# Fitting a minibinder to an archaeal methionine–tRNA ligase

The binder covers a patch of strands and loops on an archaeal methionine–tRNA ligase, where positively charged arginines lie among hydrophobic side chains. All structures and binding outcomes here are computed predictions, not assay measurements.

Target sequence: MTVSMEDFKKLDLRVGLVVKAERVKGSDRLLRLSVDFGGVRKQVLTGLAQLYPPEHFIGRHLVFITNLEPRKIRGELSEAMLLTAVESEERVVPVIPETPVKPGTPIY

Starting binder, 71 residues: SEEEERLVEELAEEALRRRDASEGGEYSDDDVAYDVAEKFLSTISPQLMIDVLKKNGVKEEAITAMFFIFQ

The predicted pose of the binder on its target:
Amino acid sequence: MTVSMEDFKKLDLRVGLVVKAERVKGSDRLLRLSVDFGGVRKQVLTGLAQLYPPEHFIGRHLVFITNLEPRKIRGELSEAMLLTAVESEERVVPVIPETPVKPGTPIY
Amino acid sequence: SEEEERLVEELAEEALRRRDASEGGEYSDDDVAYDVAEKFLSTISPQLMIDVLKKNGVKEEAITAMFFIFQ
């Protein structure tokens, strides 16, 4: 299955800087990230709490898709999604730019 | 396994009853799929959980989000 360049261009992929991270109360798996996209902050939920402490994410420049429909999980809104490389359930690795770039930098 | 499937089925049915009792969509198919994943992802195969959720009428976009996109 292939995708067109037209469809690929619909995705709004950006670098975000994680400025805050904490566990979601009552959940063993959810982290709540506050992510800076260059003056615009978005809340992101990700299910990585059993693999990484919240502190792992703070200060990191990570890759997000920012134009998925928001979803509400456990009463909390998720406004973007962290991209990860998934080798197995025990090995889920966030995607990063090779070197840091400005928060909000688009990815093609 | 048959035991794993029964455990997933029991939680899915409980979560679906909670969804059906929810006013204004406060507990949705997203929450059903999430709660099943949160409970069993470390011990039961994703495919078994996905199959049970589909069989019980959970929306495919919620299943996809919780098992394939929202990780």

The binder's second and fourth helices face target Arg29, Arg71, Ile73, Arg74 and their neighbours. Every replacement is made in the working design, meaning the best binder so far.

## Alanine 37 to phenylalanine

Q: Should alanine 37 to phenylalanine be considered a downgrade from the starting binder?

A: No, it is a predicted upgrade, and it is kept. Neither side chain at this helix 2 position touches the target steadily, so the benefit may be indirect. Elsewhere, binder Ser42 gains a hydrogen bond to target Arg29, and helix 4 rearranges its packing.

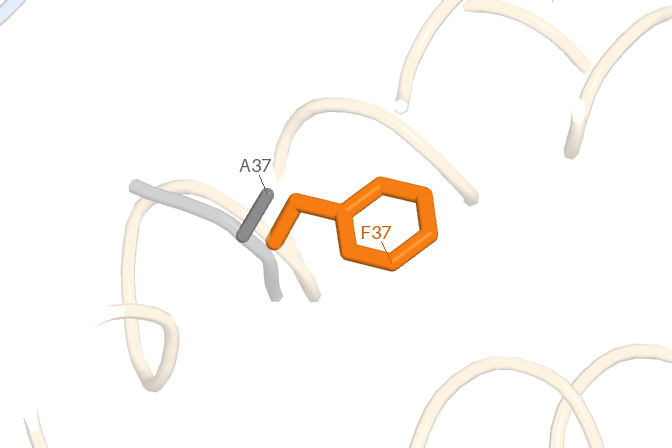
Alanine 37 to phenylalanine, with the old side chain gray and the new orange; target residues, blue in other close-ups, are too distant to appear. These views use one predicted model apiece and draw its polar contacts as dashes; some don't hold up in repeat predictions, and the text doesn't count them.

## Aspartate 31 to tyrosine

Q: Would tyrosine here make the binder better?

A: Probably not; it looks worse. Asp31, in helix 2, hydrogen-bonds to the backbone of target Arg74, whereas tyrosine finds no lasting contact. The lost bond is a plausible cause, and Asp31 stays.

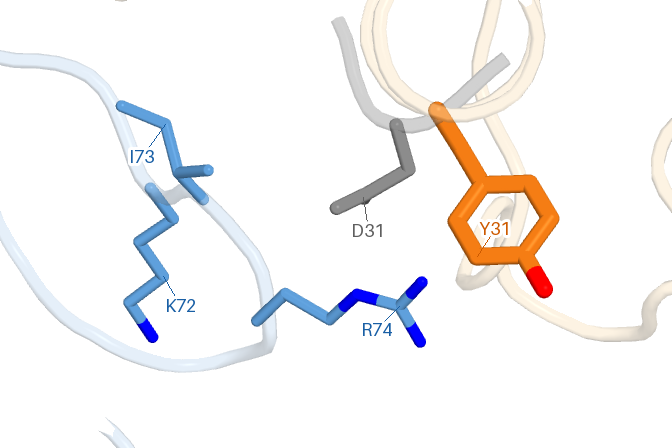
Aspartate 31 to tyrosine, beside target Lys72, Ile73 and Arg74.

## Aspartate 31 to glutamate

Q: True or false: glutamate here would boost affinity.

A: False; predicted affinity stays level, so Asp31 remains. Glutamate also loses the backbone bond, only brushing target Lys72, Ile73 and Arg74. Keeping the negative charge, or avoiding a bulky ring, may therefore matter more than the bond itself.

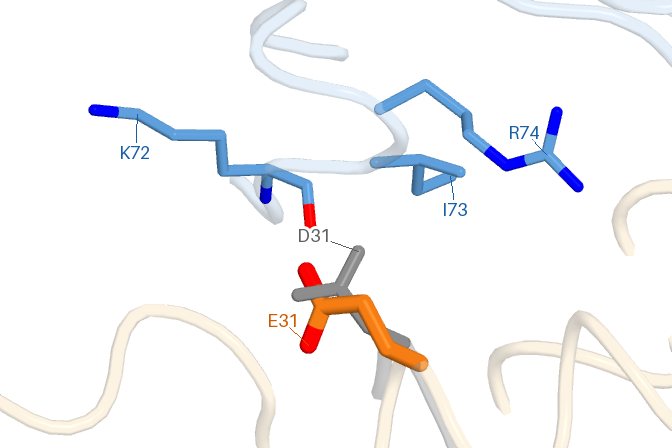
Aspartate 31 to glutamate, beside target Lys72, Ile73 and Arg74.

## Alanines 62 and 65 to tryptophan

Q: What do these two replacements do to binding?

A: They greatly weaken predicted binding and are dropped. In helix 4, Ala65 rests against target Arg71 and Ala62 grazes it. With both tryptophans, the binder cannot be placed reliably. Crowding is likely, though neither ring can be blamed alone.

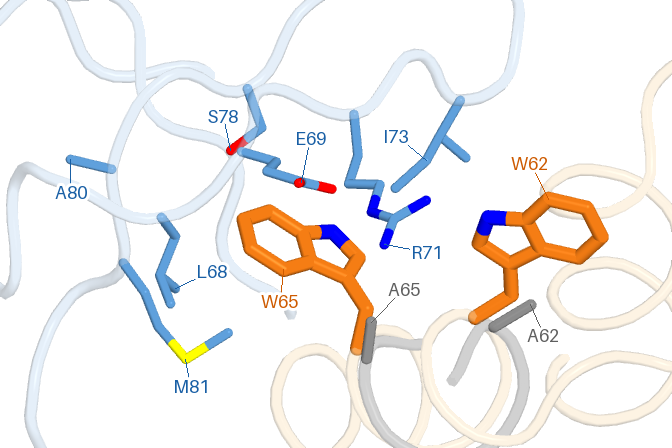
Alanines 62 and 65 to tryptophan, near target Glu69, Arg71, Ile73 and Met81.

## Leucine 41 to proline, phenylalanine 68 to leucine

Q: Is this pair a downgrade from the working design?

A: Yes, a predicted downgrade, so neither is kept. Loop residue 41 and helix 4 residue 68 go from glancing contact to packing against target Arg29 and Met81, respectively. However, binder Ser42 loses its bond to target Arg29, and binder Met66 and Ile69 lose some packing. Proline may distort the loop, but its effect is not isolated.

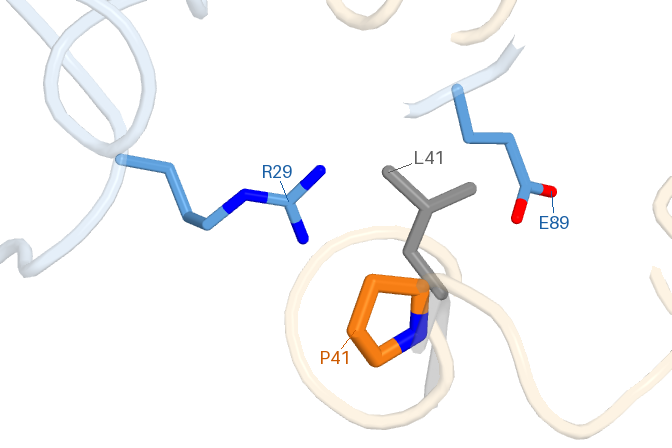
Leucine 41 to proline, with target Arg29 and Glu89.

## Leucine 41 to glutamate

Q: Would glutamate in this loop improve the binder?

A: Probably not; it looks worse, and Leu41 stays. Leucine skims target Arg29 and Glu89, while glutamate forms a salt bridge with that arginine. Losses elsewhere may outweigh the bridge: the backbone of binder Glu38 releases the same arginine, and helix 4 sheds contacts with target Arg71 and Thr46.

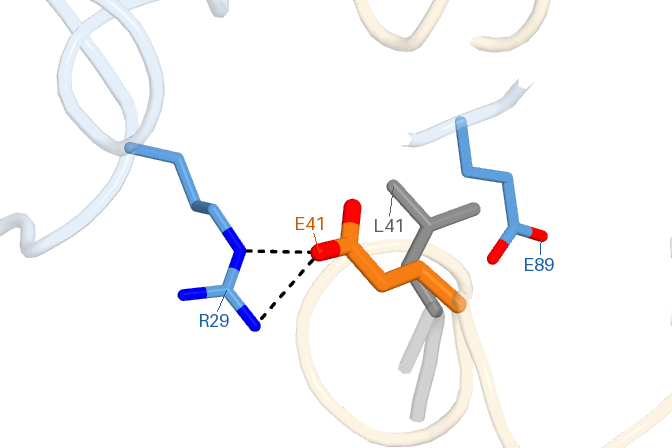
Leucine 41 to glutamate, with target Arg29 and Glu89.

## Valine 32 to isoleucine

Q: True or false: isoleucine here would raise affinity.

A: False; computed affinity is about the same, and Val32 stays. Neither residue at this helix 2 position holds a contact with the target. Binder Ser42 loses its bond to target Arg29 without evident cost.

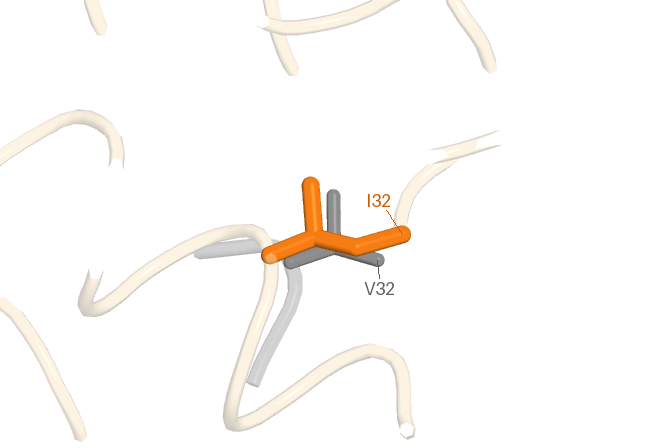
Valine 32 to isoleucine, with no target residue near enough to draw.

## Tyrosine 34 to phenylalanine, threonine 64 to tyrosine

Q: What does this pair do to binding?

A: It strengthens modelled binding, and both replacements join the working design. Without its hydroxyl, helix 2 residue 34 loses a hydrogen bond to target Ser27, but still packs against target Leu30 and Ile73 and adds Arg74. Residue 64, in helix 4, has no steady target contact either way. This design alone cannot divide the credit.

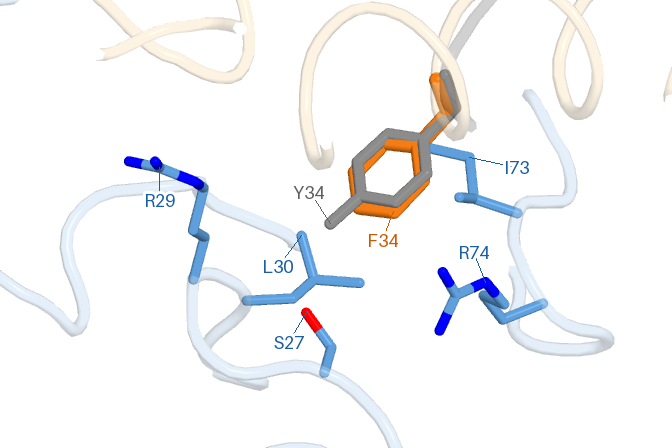
Tyrosine 34 to phenylalanine, among target Ser27, Leu30, Ile73 and Arg74.

## Phenylalanine 34 to tyrosine

Q: Should restoring tyrosine, with binder Tyr64 retained, count as a downgrade?

A: Yes, a downgrade is predicted, so Phe34 stays. The hydrogen bond to target Ser27 returns, but binder Glu38 stops packing against that serine. This comparison isolates the hydroxyl as unfavorable, perhaps because it crowds the glutamate.

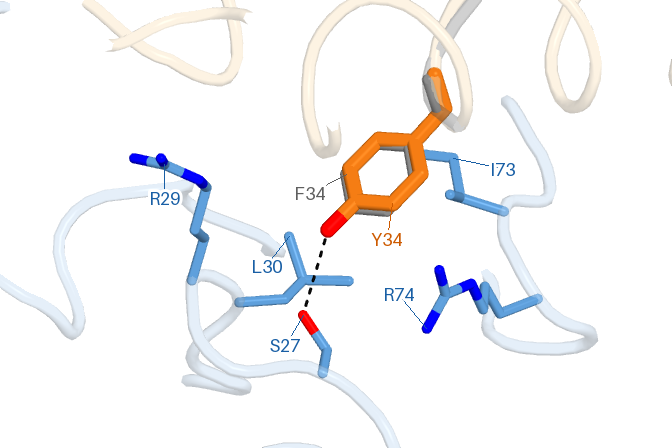
Phenylalanine 34 to tyrosine, among target Ser27, Leu30, Ile73 and Arg74.

## Phenylalanine 34 to alanine

Q: Would alanine here make the binder better?

A: Probably, yes, and Ala34 is carried forward. The ring's packing against target Leu30, Ile73 and Arg74 shrinks to a light touch on Ile73. Meanwhile, binder Glu38 gains a hydrogen bond to the backbone of target Asp28, and binder Phe70 reaches target Leu30. Alanine beats phenylalanine, which beats tyrosine, suggesting that less bulk lets neighbours settle.

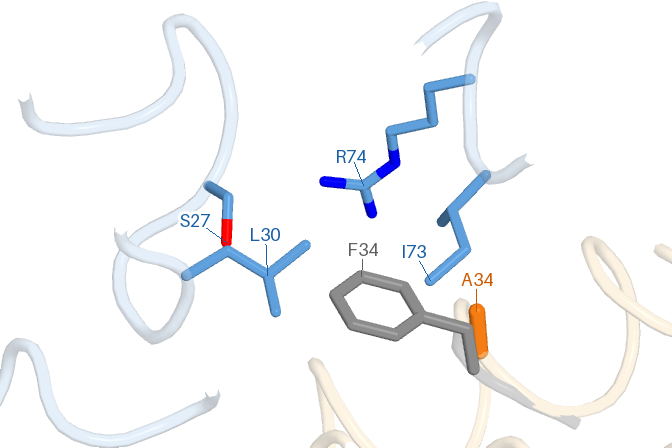
Phenylalanine 34 to alanine, among target Ser27, Leu30, Ile73 and Arg74.

## Serine 42 to glycine

Q: True or false: glycine here would boost affinity.

A: False; expected affinity stays level, and Ser42 remains. This loop residue loses its hydrogen bond to target Arg29, but the backbone of binder Leu41 makes one instead, which may compensate.

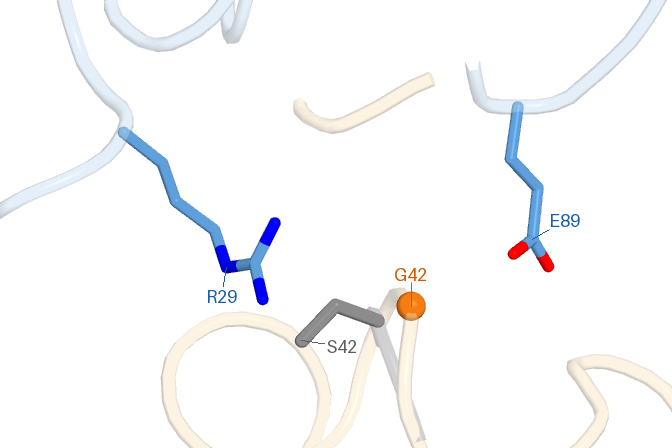
Serine 42 to glycine, with target Arg29 and Glu89.

## Phenylalanine 40 to isoleucine

Q: What does this replacement do to binding?

A: It sharply weakens predicted binding, so Phe40 stays. This helix 2 residue hardly touches target Arg29. Isoleucine's backbone bonds to that arginine, while binder Ser42 lets go of it and binder Ile69 leaves target Leu45. These shifts do not explain so large a loss; the ring may support the binder's own fold.

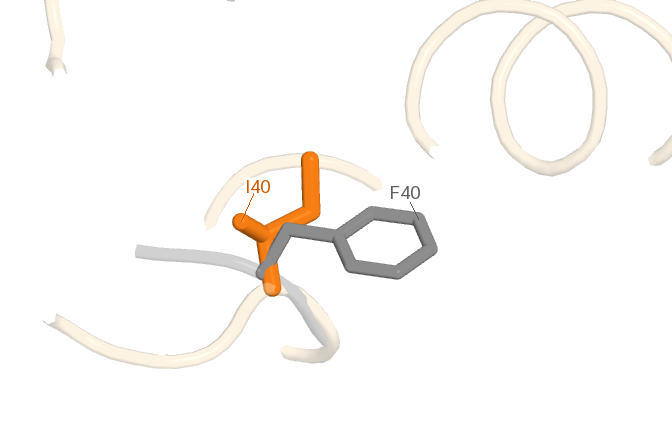
Phenylalanine 40 to isoleucine, with no target residue near enough to draw.

## Glutamate 38 to alanine

Q: Is this design a downgrade from the working design?

A: Yes, a computed downgrade, and Glu38 stays. From helix 2, glutamate hydrogen-bonds to target Ser27 and the Asp28 backbone, and lies against target Ser27 and Arg29. Alanine keeps only the bond from its own backbone to that arginine. The lost contacts apparently outweigh any relief from repulsion by target Asp28.

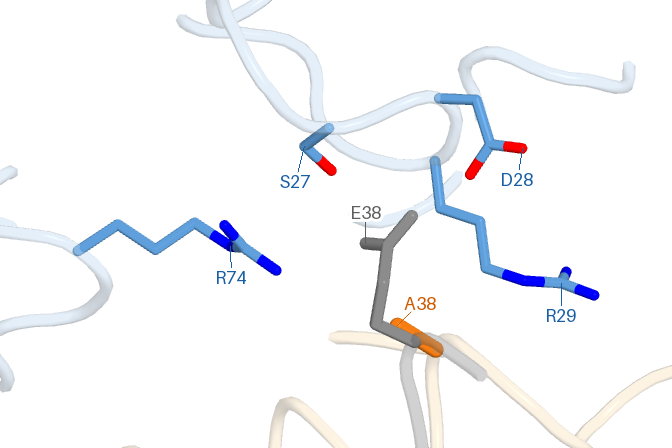
Glutamate 38 to alanine, with target Ser27, Asp28, Arg29 and Arg74.

## Aspartate 30 to tryptophan

Q: Would tryptophan here improve the binder?

A: Probably not; it looks far worse, and Asp30 stays. This helix 2 position trades its salt bridge with target Arg71 for packing, and binder Glu61, Ala65 and Met66 all stop packing against that arginine. The ring seems both to remove a charge pair and to displace helix 4 contacts.

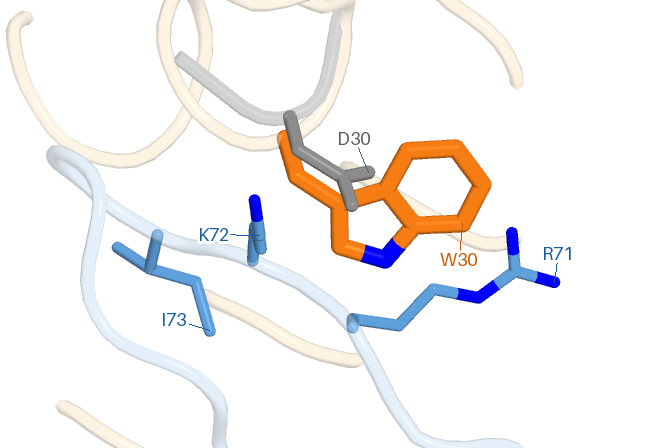
Aspartate 30 to tryptophan, with target Arg71, Lys72 and Ile73.

## Aspartate 30 to glutamine, glutamate 38 to tyrosine

Q: True or false: this pair would increase affinity.

A: False; predicted affinity falls steeply, and both are dropped. The original acids engage target Arg71 and the loop around target Ser27. Losing both plausibly unseats the binder, but no dependable bound arrangement emerges to show how.

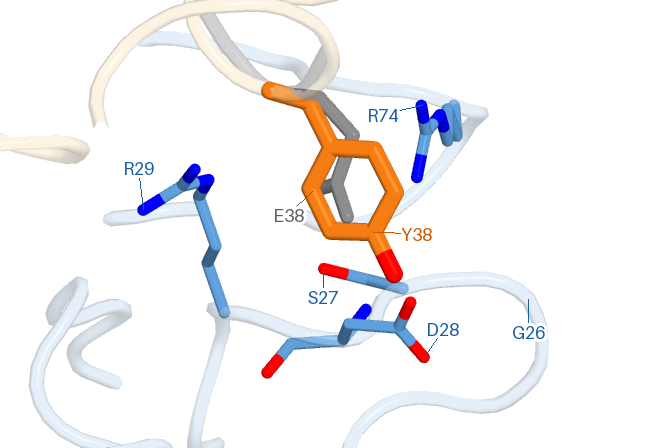
Glutamate 38 to tyrosine, overlaid on the earlier design's pose near target Ser27, Asp28, Arg29 and Arg74.

## Leucine 41 to alanine

Q: What does alanine here do to binding?

A: Nothing notable; modelled binding holds steady, and Leu41 remains. Alanine rests against target Arg29, which leucine only grazes, while binder Ile69 loses contact with target Leu45. Leucine's bulk appears dispensable.

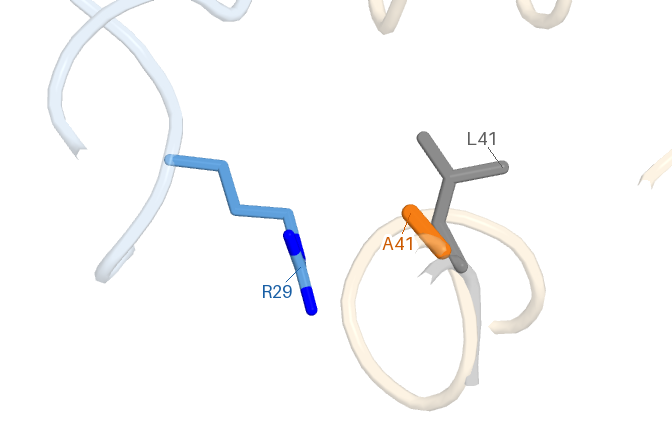
Leucine 41 to alanine, beside target Arg29.

## Aspartate 35 to lysine

Q: Should this replacement be considered a downgrade?

A: Yes, a large predicted downgrade, so Asp35 stays. From helix 2, aspartate forms a salt bridge with target Arg74, whereas lysine finds no stable partner. Reversing the charge probably turns attraction into repulsion. Binder Glu38 also loses its bond to the backbone of target Asp28.

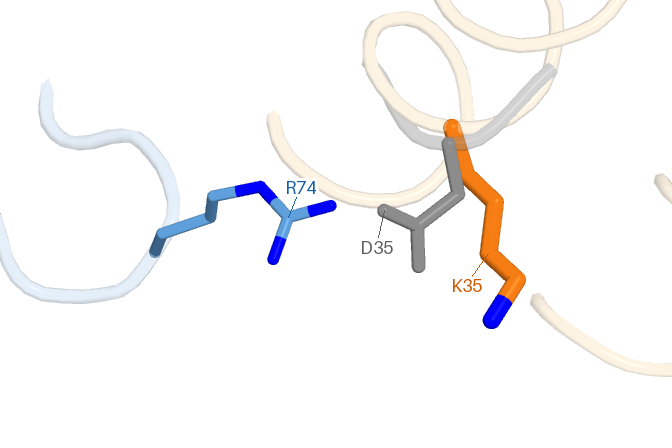
Aspartate 35 to lysine, beside target Arg74.

## Serine 42 and methionine 66 to glutamate

Q: Would these two glutamates make the binder better?

A: Probably not; the design looks far worse and is set aside. Glu42 swaps serine's hydrogen bond for a salt bridge with target Arg29. In helix 4, Met66 packs against target Arg71 and Ile73; Glu66 keeps only the isoleucine, which binder Ile69 no longer touches. Placing charge against a hydrophobic residue may be costly, but either replacement could be responsible.

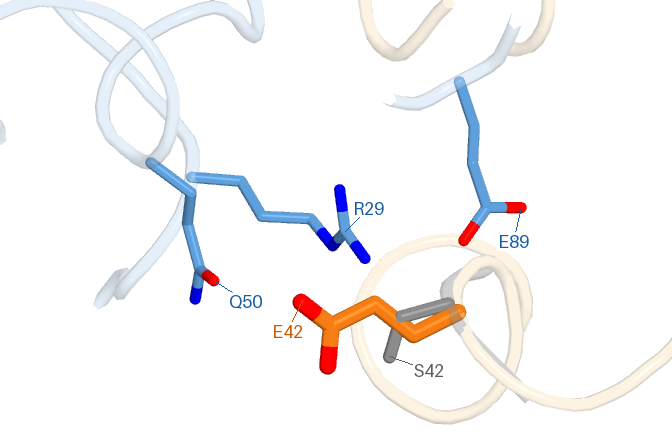
Serine 42 to glutamate, with target Arg29, Gln50 and Glu89.

## Glutamate 38 to tryptophan

Q: True or false: tryptophan here would boost affinity.

A: False; computed affinity drops greatly, and Glu38 stays. Glutamate bonds to target Ser27 and Asp28, but with tryptophan the binder has no trustworthy placement. Since alanine costs less, bulk probably adds a clash to the loss of those bonds.

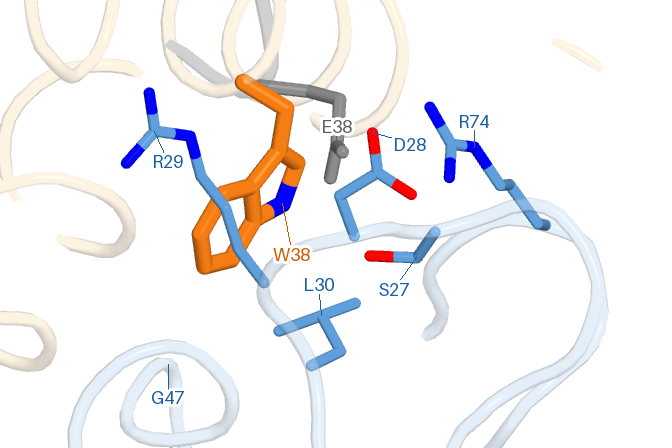
Glutamate 38 to tryptophan, overlaid on the earlier design's pose near target Ser27, Asp28, Arg29 and Leu30.

## What this target wants from a binder

The best design carries tyrosine 34 to alanine, alanine 37 to phenylalanine and threonine 64 to tyrosine, the last never tested alone. It is predicted to bind far better than the start, with a confidently modelled interface.

Final sequence: SEEEERLVEELAEEALRRRDASEGGEYSDDDVAADVFEKFLSTISPQLMIDVLKKNGVKEEAIYAMFFIFQ

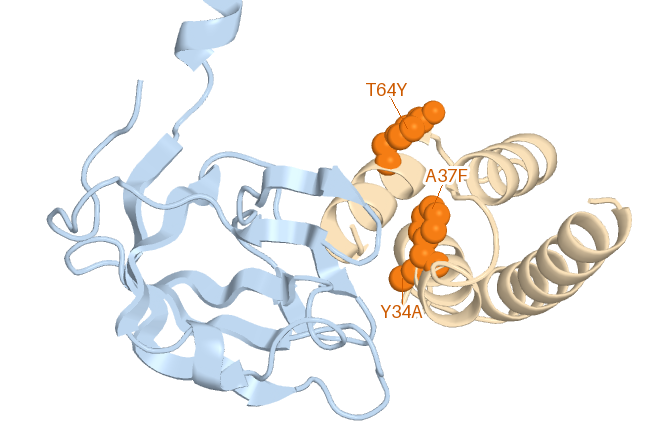
The final complex, with the target pale blue, the binder pale orange and side chains that differ from the start as orange spheres.

The predictions favor an acidic face on helix 2: Asp30 pairing with target Arg71, Asp35 with target Arg74, and Glu38 bonding to the loop around target Ser27. Either acid serves at binder position 31. They also favor a small residue at 34 and phenylalanines at 37 and 40, although those rings make little direct contact. On helix 4, Glu61 pairs with target Arg71, while nonpolar Ala65, Met66, Phe68, Ile69 and Phe70 cover the target's Arg71, Ile73, Met81, Leu45 and Leu30.

The predictions disfavor large rings at binder positions 30, 31 and 38, tryptophans at 62 and 65 together, and positive charge at 35. Extra acid is no general remedy: glutamate at 41, or at 42 and 66 together, lowers predicted binding despite a new salt bridge to target Arg29.